A minibinder at the helical face of Csm2

A phenylalanine sits in the middle of a helical face of the CRISPR system Cms protein Csm2 from Megasphaera, with glutamates to one side and a tyrosine and basic residues to the other. This face is the target of a 73-residue minibinder, which is edited in steps, each compared with the running best. All structures and binding effects described here are computed, and none is measured.

Target sequence: MKDIAREAESVILQLKAENRGKWRLQTNQLRKFLTAVNSLTNHVNVYKAKHPQATELPEELVGEVQFLKVKAAYQAGRFPDVRKFMDACKMEKSITEIGTSIEKYEEFSRYMEALVAYHKYHEGDN

Starting binder: SPEADARFLRRAKYFLKFAAQFIDELEKEGLNMTKAKKILKLAQDYLDNGGDAEGKKKLMEALKDAELNPDDQ

Structure prediction before any mutation:
């Protein structure tokens, strides 16, 4: 079992160390992407409630997962600190690895929560 | 294969649905999405016509133009 929280903290600490405190991601710069992830998580939870034995996402939700890559790229194009964040956490690879798997989507969601938590925890550190 | 082609078309249609929603959100923020809407329309027409060669050509030309003029949303 991978330690998702340890990986997420390592990413945050690496970003801070490599940029000598110059990496200053603001929560509002990532907010639209995080809102999209939260919306998708809600859609997956609704689907699971209707289909409690399902292990795979329906085609529409697979499409929504794939479109997260576009939304991530858009925010990374607007904000260099978002680009550094997306690159460091390997966001495109992480989304791609979800494929059609509900379990892997849930791992992704936990990874996102951990990244946000450690970003806030280390906010203010030099 | 016919099964892979059908799966591709279904997934492409959902992707375009989310692209349309995203374009609407960006327009509400004041962005000019004229080129993105043209590409969306061409992609929609391509899928609606079963992936014909003329539609593919139009779509690829529009995508190439967008790559050459990326600030021309």
């Amino acid at each position: 079992m991978k330690d998702i929280a340890r990986e997420a903290e390592s990413v945050i600490l690496q970003l801070k160390a490599e940029n000598r405190g110059k990496w200053r991601l603001q929560t509002n710069q990532l907010r639209k992407f995080l809102t999209a992830v939260n919306s998708l998580t809600n859609h997956v939870n609704v689907y699971k409630a209707k289909h409690p034995q399902a292990t795979e996402l329906p085609e529409e939700l697979v499409g929504e997962v794939q479109f997260l890559k576009v939304k991530a790229a858009y925010q990374a194009g607007r904000f260099p600190d978002v680009r550094k964040f997306m690159d460091a956490c390997k966001m495109e690879k992480s989304i791609t690895e979800i494929g059609t798997s509900i379990e892997k989507y849930e791992e992704f969601s936990r990874y996102m929560e951990a990244l946000v938590a450690y970003h806030k925890y280390h906010e203010g550190d030099n | 294969s016919p099964e892979a082609d059908a799966r591709f078309l279904r997934r492409a249609k959902y992707f375009l649905k989310f692209a349309a929603q995203f374009i609407d959100e960006l327009e509400k923020e004041g962005l000019n999405m004229t080129k993105a809407k043209k590409i969306l329309k061409l992609a929609q027409d391509y899928l609606d016509n079963g992936g014909d060669a003329e539609g593919k050509k139009k779509l690829m030309e529009a995508l190439k133009d967008a790559e050459l003029n990326p600030d021309d949303q």

The starting binder docks through its first helix. Its Phe15, Phe18, Ala19 and Phe22 surround target Phe67, while its Arg10, Arg11, Tyr14 and Lys17 meet target Glu59 and Glu60. At the other end, its Leu26 rests on target Tyr74 and its Glu29 pairs with target Lys32. All replacements are in the binder.

The first step combines Arg11Asn and Glu29Asp in helix 1, where the original residues form salt bridges with target Glu59 and Lys32, respectively. The prediction flags a gain in affinity, and both are carried forward. Asn11 only grazes Glu59, while the shorter Asp29 keeps the bridge to Lys32. The Arg11 bridge thus appears dispensable, although neither replacement can be credited separately.

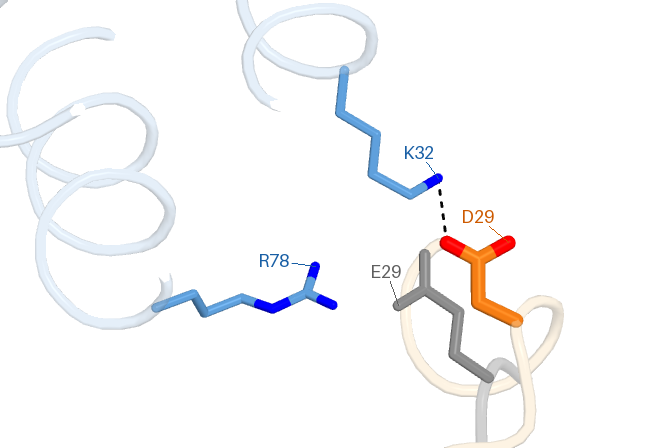
Glu29Asp near target Lys32 and Arg78, with the old side chain in gray, the new one in orange and target residues in blue. The close-ups each come from a single predicted structure, whose polar contacts are dashed; the discussion ignores those that don't recur across predictions.

Glu67Met changes a helix 3 residue that has no stable contact with the target. When it is modeled, the complex is stabilized, and Met67 joins the running best. The methionine makes no stable contact either, so the contacts do not explain the gain.

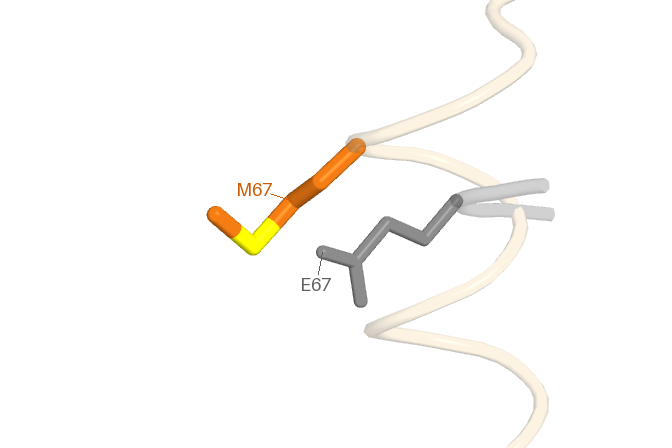
Glu67Met, with no target residue close enough to be drawn.

The next step pairs Arg7Met with Leu26Phe in helix 1. Arg7 brushes target Glu59, and Leu26 lies against target Tyr74. Predicted affinity falls far below that of the running best, and the variant has no reliable docked position. Losing a positive charge near the acidic patch or crowding Tyr74 with a ring could each be responsible.

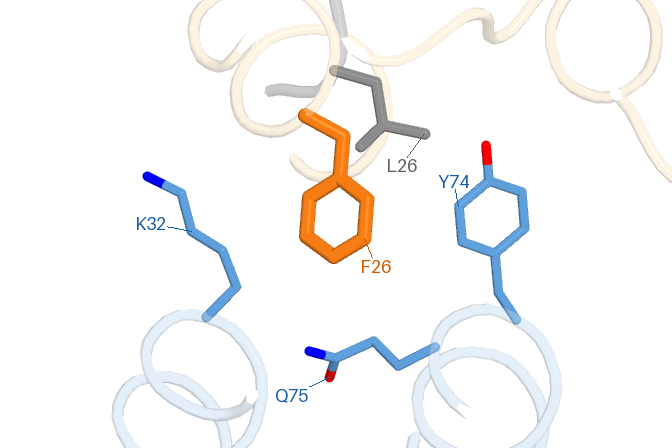
Leu26Phe near target Lys32, Tyr74 and Gln75.

Tyr14Asp, Phe15Ala, Ala19Leu and Asp29Glu are tried together. On the target, Tyr14 covers Glu59 and Glu60, Phe15 touches Phe67 and Val70, Ala19 sits against Phe67, and Asp29 pairs with Lys32. A large loss of affinity is predicted, with no dependable placement of the binder. The set removes aromatic surface, puts an acid beside acids and enlarges a small interface residue, so several causes are plausible.

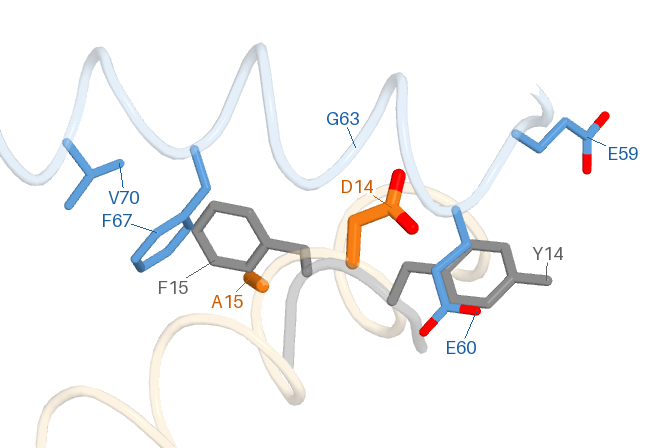
Phe15Ala and Tyr14Asp laid onto the earlier design's pose, near target Glu59, Glu60, Phe67 and Val70.

Phe18Ile alters the helix 1 ring that spans target Glu60, Gly63, Glu64 and Phe67. The modeled complex is strongly destabilized, and its arrangement becomes uncertain. Glycine has no side chain and leaves a shallow hollow on a helix. A flat ring probably covers this hollow in a way that the shorter, branched isoleucine cannot, despite being hydrophobic too.

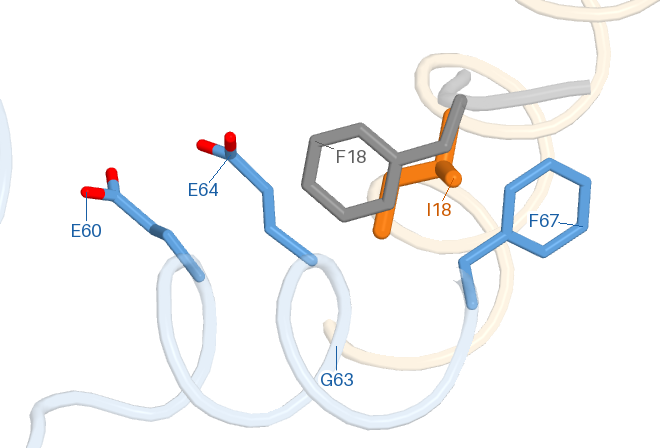
Phe18Ile near target Glu60, Gly63, Glu64 and Phe67.

Leu31Lys falls in the loop after helix 1, where the leucine lightly touches target Tyr74. The variant has lower predicted affinity than the running best and is dropped. Lys31 lies close to target Arg78, and repulsion between the positive charges is the likely cost.

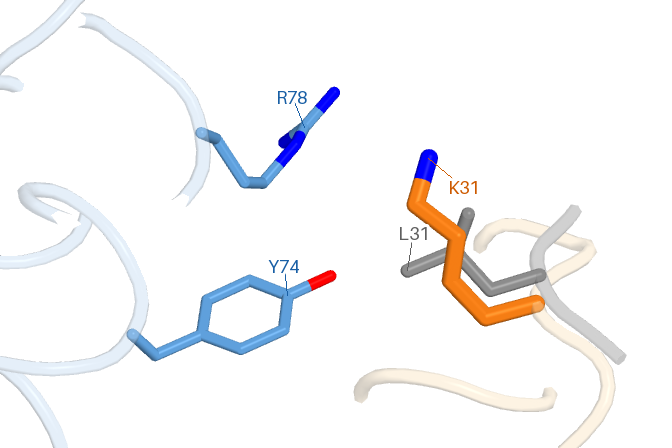
Leu31Lys near target Tyr74 and Arg78.

Tyr14Asp returns, now with Phe15Tyr. The existing rings contact target Glu59 and Glu60, and target Phe67 and Val70, respectively. The prediction flags a large loss, and no trustworthy complex emerges. An aspartate would be expected to repel the glutamates, but the added hydroxyl at position 15 may also suit its nonpolar surroundings poorly.

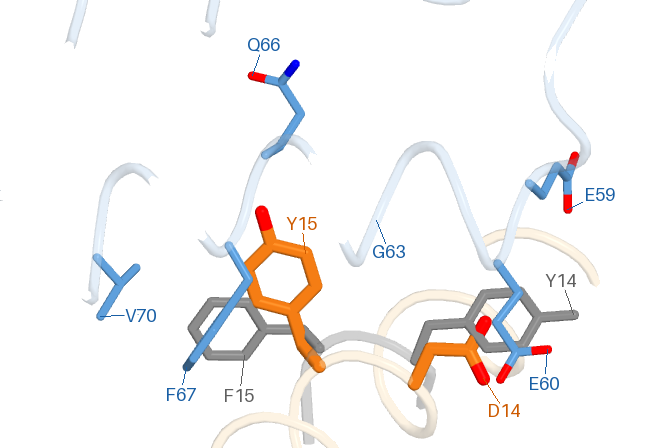
Phe15Tyr and Tyr14Asp near target Glu59, Glu60, Phe67 and Val70.

Phe22Glu replaces the helix 1 ring nestled among target Phe67, Lys71 and Tyr74. In the model, the complex is greatly weakened and the binder finds no well-defined position. Although a lysine is nearby, this site probably needs nonpolar surface, and a carboxylate is costly to bury between aromatic rings.

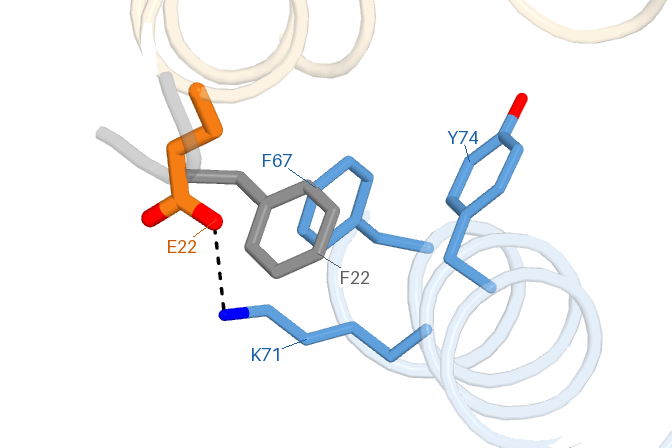
Phe22Glu near target Phe67, Lys71 and Tyr74.

The next step combines Phe15Ala, Asn32Asp, Ala53Pro and Lys56Leu. Phe15 contacts target Phe67 and Val70, whereas binder Asn32, in the loop, and Ala53 and Lys56, in helix 3, have no steady partner on the target. Predicted affinity rises, and all four are carried forward. Ala15 hardly reaches Phe67, and the other new residues stay off the interface. Elsewhere, binder Arg10 now packs against target Glu59, binder Met67 against target Phe67, and binder Leu68 against target Ala73. A shift in the seating of helix 3 may be involved, but no single replacement can be credited.

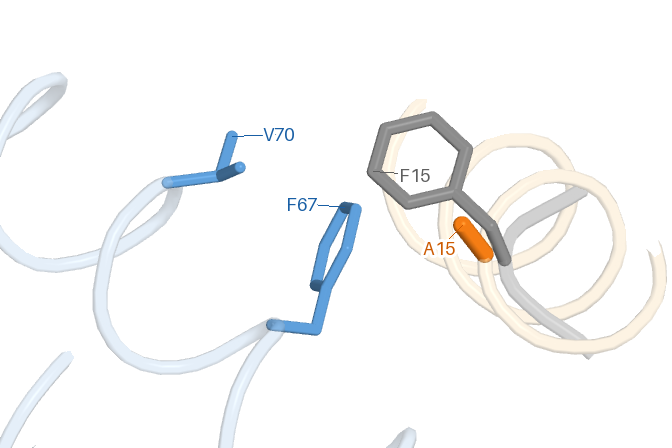
Phe15Ala near target Phe67 and Val70.

Ala15Phe reverses one of those replacements, at a position where alanine only skims target Phe67. A gain in affinity is predicted, and this variant becomes the running best. The restored ring packs against Phe67, presumably filling space that alanine leaves open. The comparison suggests that the previous gain comes from the other three replacements as a group, in spite of Phe15Ala.

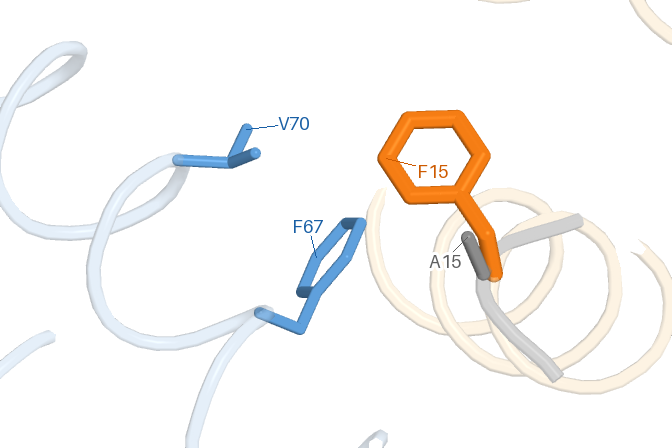
Ala15Phe near target Phe67 and Val70.

Ala19Arg lengthens the small helix 1 side chain that sits against target Phe67. When it is modeled, the complex is sharply destabilized. Arg19 still touches Phe67, but binder Met67 loses its own contact with that ring. The long, charged side chain probably crowds a closely packed, nonpolar spot.

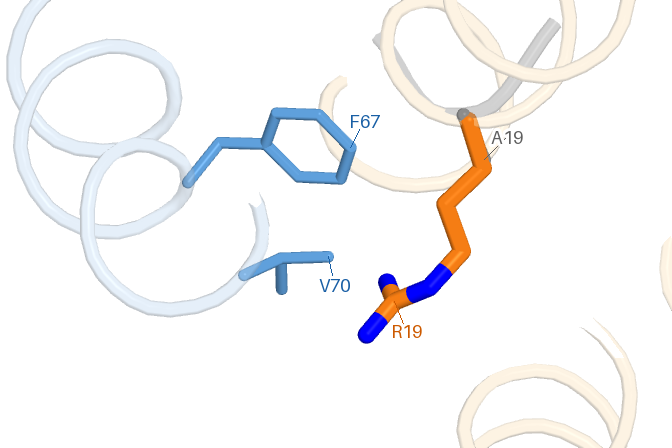
Ala19Arg near target Phe67 and Val70.

Phe22Gln puts a neutral, polar side chain in place of the ring that contacts target Phe67, Lys71 and Tyr74. Predicted affinity is far lower than for the running best. Gln22 reaches Phe67 and Lys71 but not Tyr74, and binder Met67 again comes away from target Phe67. Because an uncharged residue also fares badly, the missing ring is a likelier common cause than the charge of the earlier glutamate.

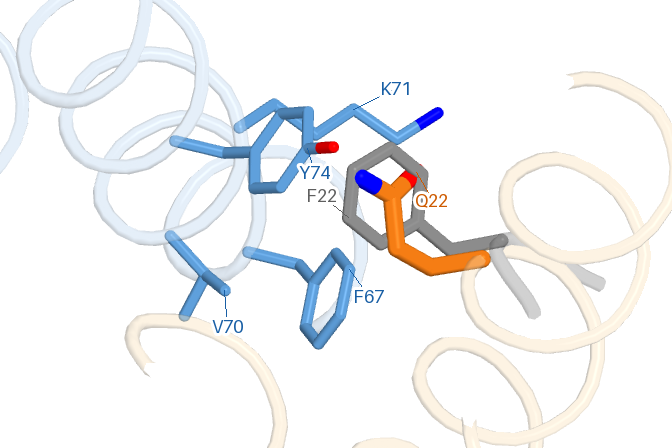
Phe22Gln near target Phe67, Val70, Lys71 and Tyr74.

Phe15Lys, Leu26Phe, Leu68Arg and Asp71Asn form the next set. Phe15 rests on target Phe67, Leu26 on target Tyr74, and Leu68 of helix 3 on target Ala73 and Tyr74, while the loop residue Asp71 grazes target Arg78. The prediction flags a large loss, with no credible docking. Placing charges at nonpolar contacts is a plausible cause, though the individual effects cannot be separated.

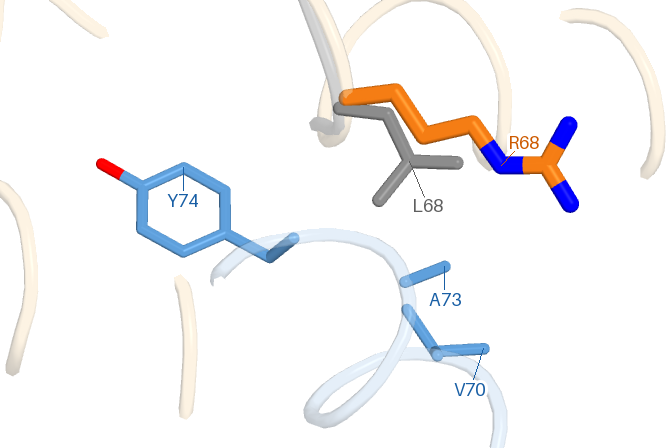
Leu68Arg laid onto the earlier design's pose, near target Val70, Ala73 and Tyr74.

Phe18Arg replaces the ring that now lies over target Gly63, Glu64 and Phe67. The modeled complex is much less stable. Arg18 touches Glu64 and Phe67 and forms a salt bridge with Glu64, but no longer covers Gly63. An ion pair apparently cannot make up for the ring's fit over the glycine, consistent with the isoleucine result.

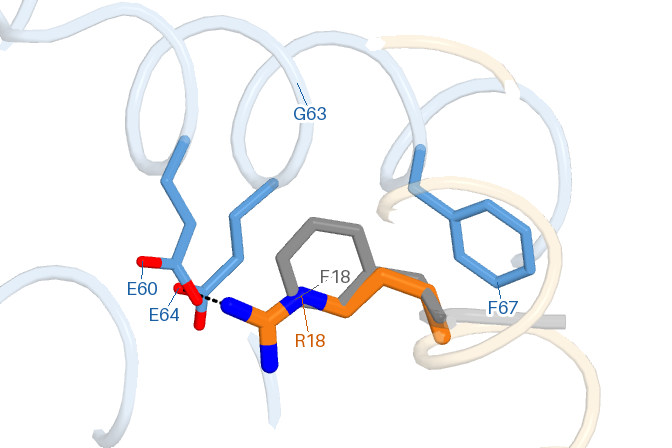
Phe18Arg near target Glu60, Gly63, Glu64 and Phe67.

Phe22Trp enlarges the ring held among target Phe67, Lys71 and Tyr74. Predicted affinity roughly matches that of the running best, which keeps Phe22. Trp22 preserves these contacts and also reaches target Lys32, which gains a salt bridge with binder Glu25. The site seems to accept a larger aromatic group, but the extra contacts bring no clear benefit.

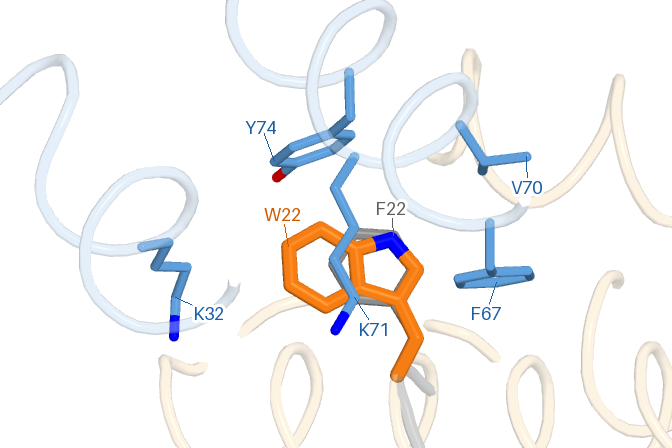
Phe22Trp near target Lys32, Phe67, Lys71 and Tyr74.

Ala19Trp puts a large ring where a methyl group meets target Phe67. A large drop in affinity is predicted. Trp19 contacts target Phe67 and Val70, and its neighbors rearrange: binder Phe15 reaches target Gly63, binder Met67 moves from target Phe67 to Tyr74, and binder Arg10 stops packing against target Glu59. Since both arginine and tryptophan disturb this region, size is the probable problem.

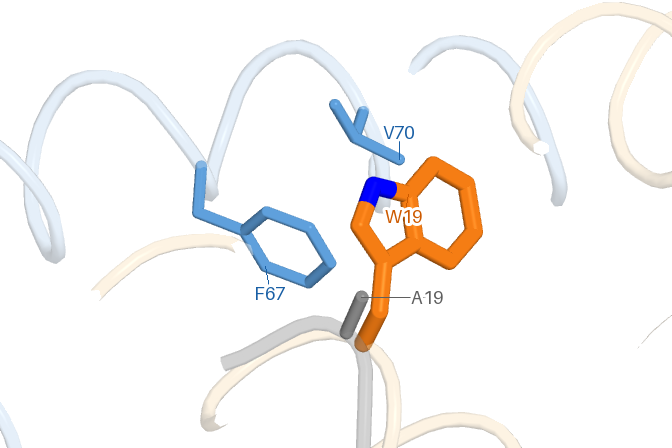
Ala19Trp near target Phe67 and Val70.

The next variant carries Phe15Ala, Leu26Phe, Asp65Lys and Leu68Phe. Phe15 touches target Phe67, Leu26 and Leu68 both touch target Tyr74, Leu68 also meets target Ala73, and Asp65 in helix 3 has no lasting contact. When modeled, the complex is severely destabilized and has no reliable geometry. Alanine at position 15 is already disfavored, and added rings may overfill the space around Tyr74. Leu26Phe recurs in variants with large predicted losses, but always with other replacements, so its own effect is unresolved.

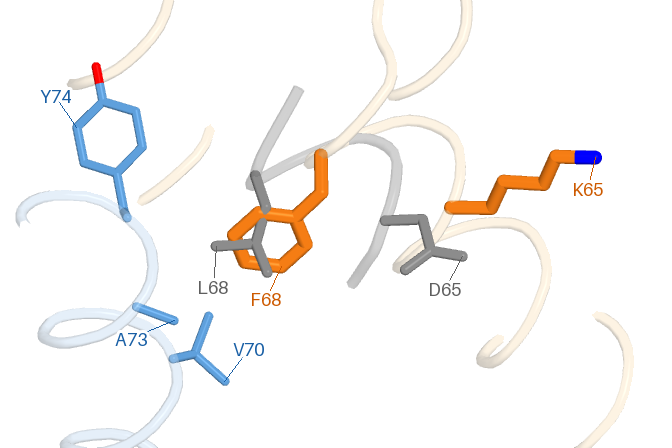
Leu68Phe and Asp65Lys near target Val70, Ala73 and Tyr74.

Phe22Ile, Asp29Asn, Leu31Arg and Pro70Tyr are introduced together. Phe22 contacts target Phe67, Lys71 and Tyr74, Asp29 pairs with target Lys32, and the loop residues Leu31 and Pro70 now lean on target Tyr74. Predicted affinity drops far below the running best, and the binder cannot be placed with confidence. The lost ring, the neutralized acid and a positive charge near target Arg78 could all contribute.

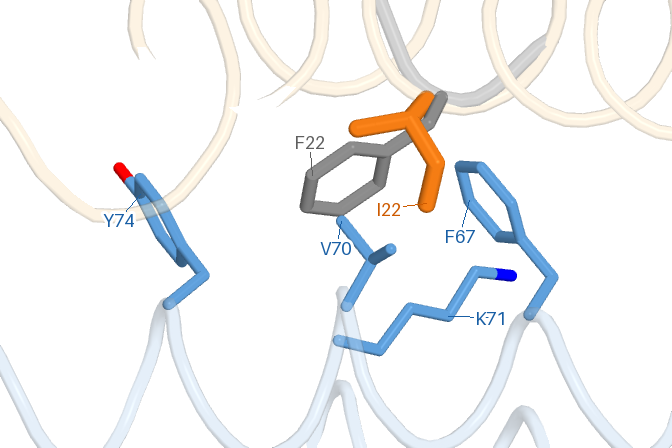
Phe22Ile laid onto the earlier design's pose, near target Phe67, Val70, Lys71 and Tyr74.

Another step combines Tyr14Lys, Phe22Leu, Leu26Met and Leu68Tyr. On the target, Tyr14 covers Glu59 and Glu60, Phe22 sits among Phe67, Lys71 and Tyr74, Leu26 touches Tyr74, and Leu68 touches Ala73 and Tyr74. The prediction flags a large loss and yields no convincing complex. Lysine would complement the glutamates in charge, but any benefit may be outweighed by the removal of aromatic rings and the altered packing around Tyr74.

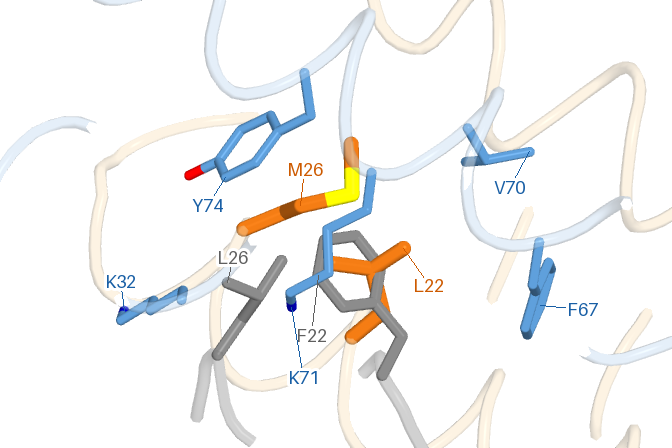
Phe22Leu and Leu26Met near target Lys32, Phe67, Lys71 and Tyr74.

The overall best design is the one reached with Ala15Phe. It differs from the start by Arg11Asn, Glu29Asp, Asn32Asp, Ala53Pro, Lys56Leu and Glu67Met, and is predicted to bind far better, with a confidently modeled interface.

Final binder: SPEADARFLRNAKYFLKFAAQFIDELEKDGLDMTKAKKILKLAQDYLDNGGDPEGLKKLMEALKDAMLNPDDQ

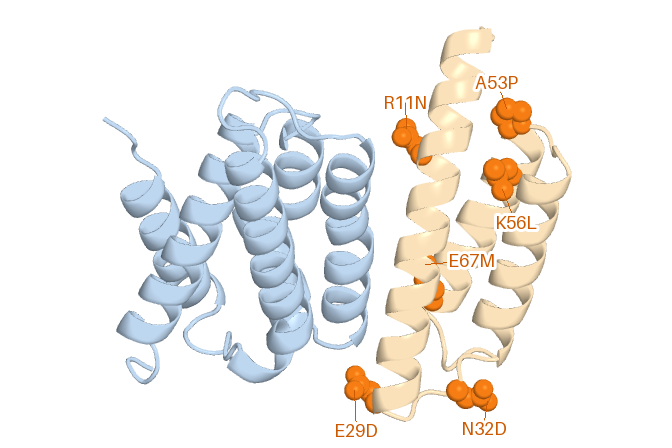
The final complex, with the target in pale blue, the binder in pale orange and side chains that differ from the start as orange spheres.

For this target, the predictions favor an aromatic cluster around its Phe67. The binder does best with phenylalanine at position 15, phenylalanine at 18 over target Gly63, and phenylalanine or tryptophan at 22 between target Phe67 and Tyr74, with a small alanine at 19. A nonpolar rim completes the modeled interface: binder Met67 meets target Phe67, the hydrocarbon stem of binder Lys64 meets target Val70, and binder Leu26, Leu31, Leu68 and Pro70 surround target Tyr74. At the edges, binder Arg10, Tyr14 and Lys17 face target Glu59 and Glu60, and binder Asp29 pairs with target Lys32, although these positions are not tested singly. The predictions disfavor bulk at position 19, non-aromatic residues at 18 and 22, and a positive charge at 31 near target Arg78. They favor preserving the close fit of the cluster over adding contacts or salt bridges at its expense.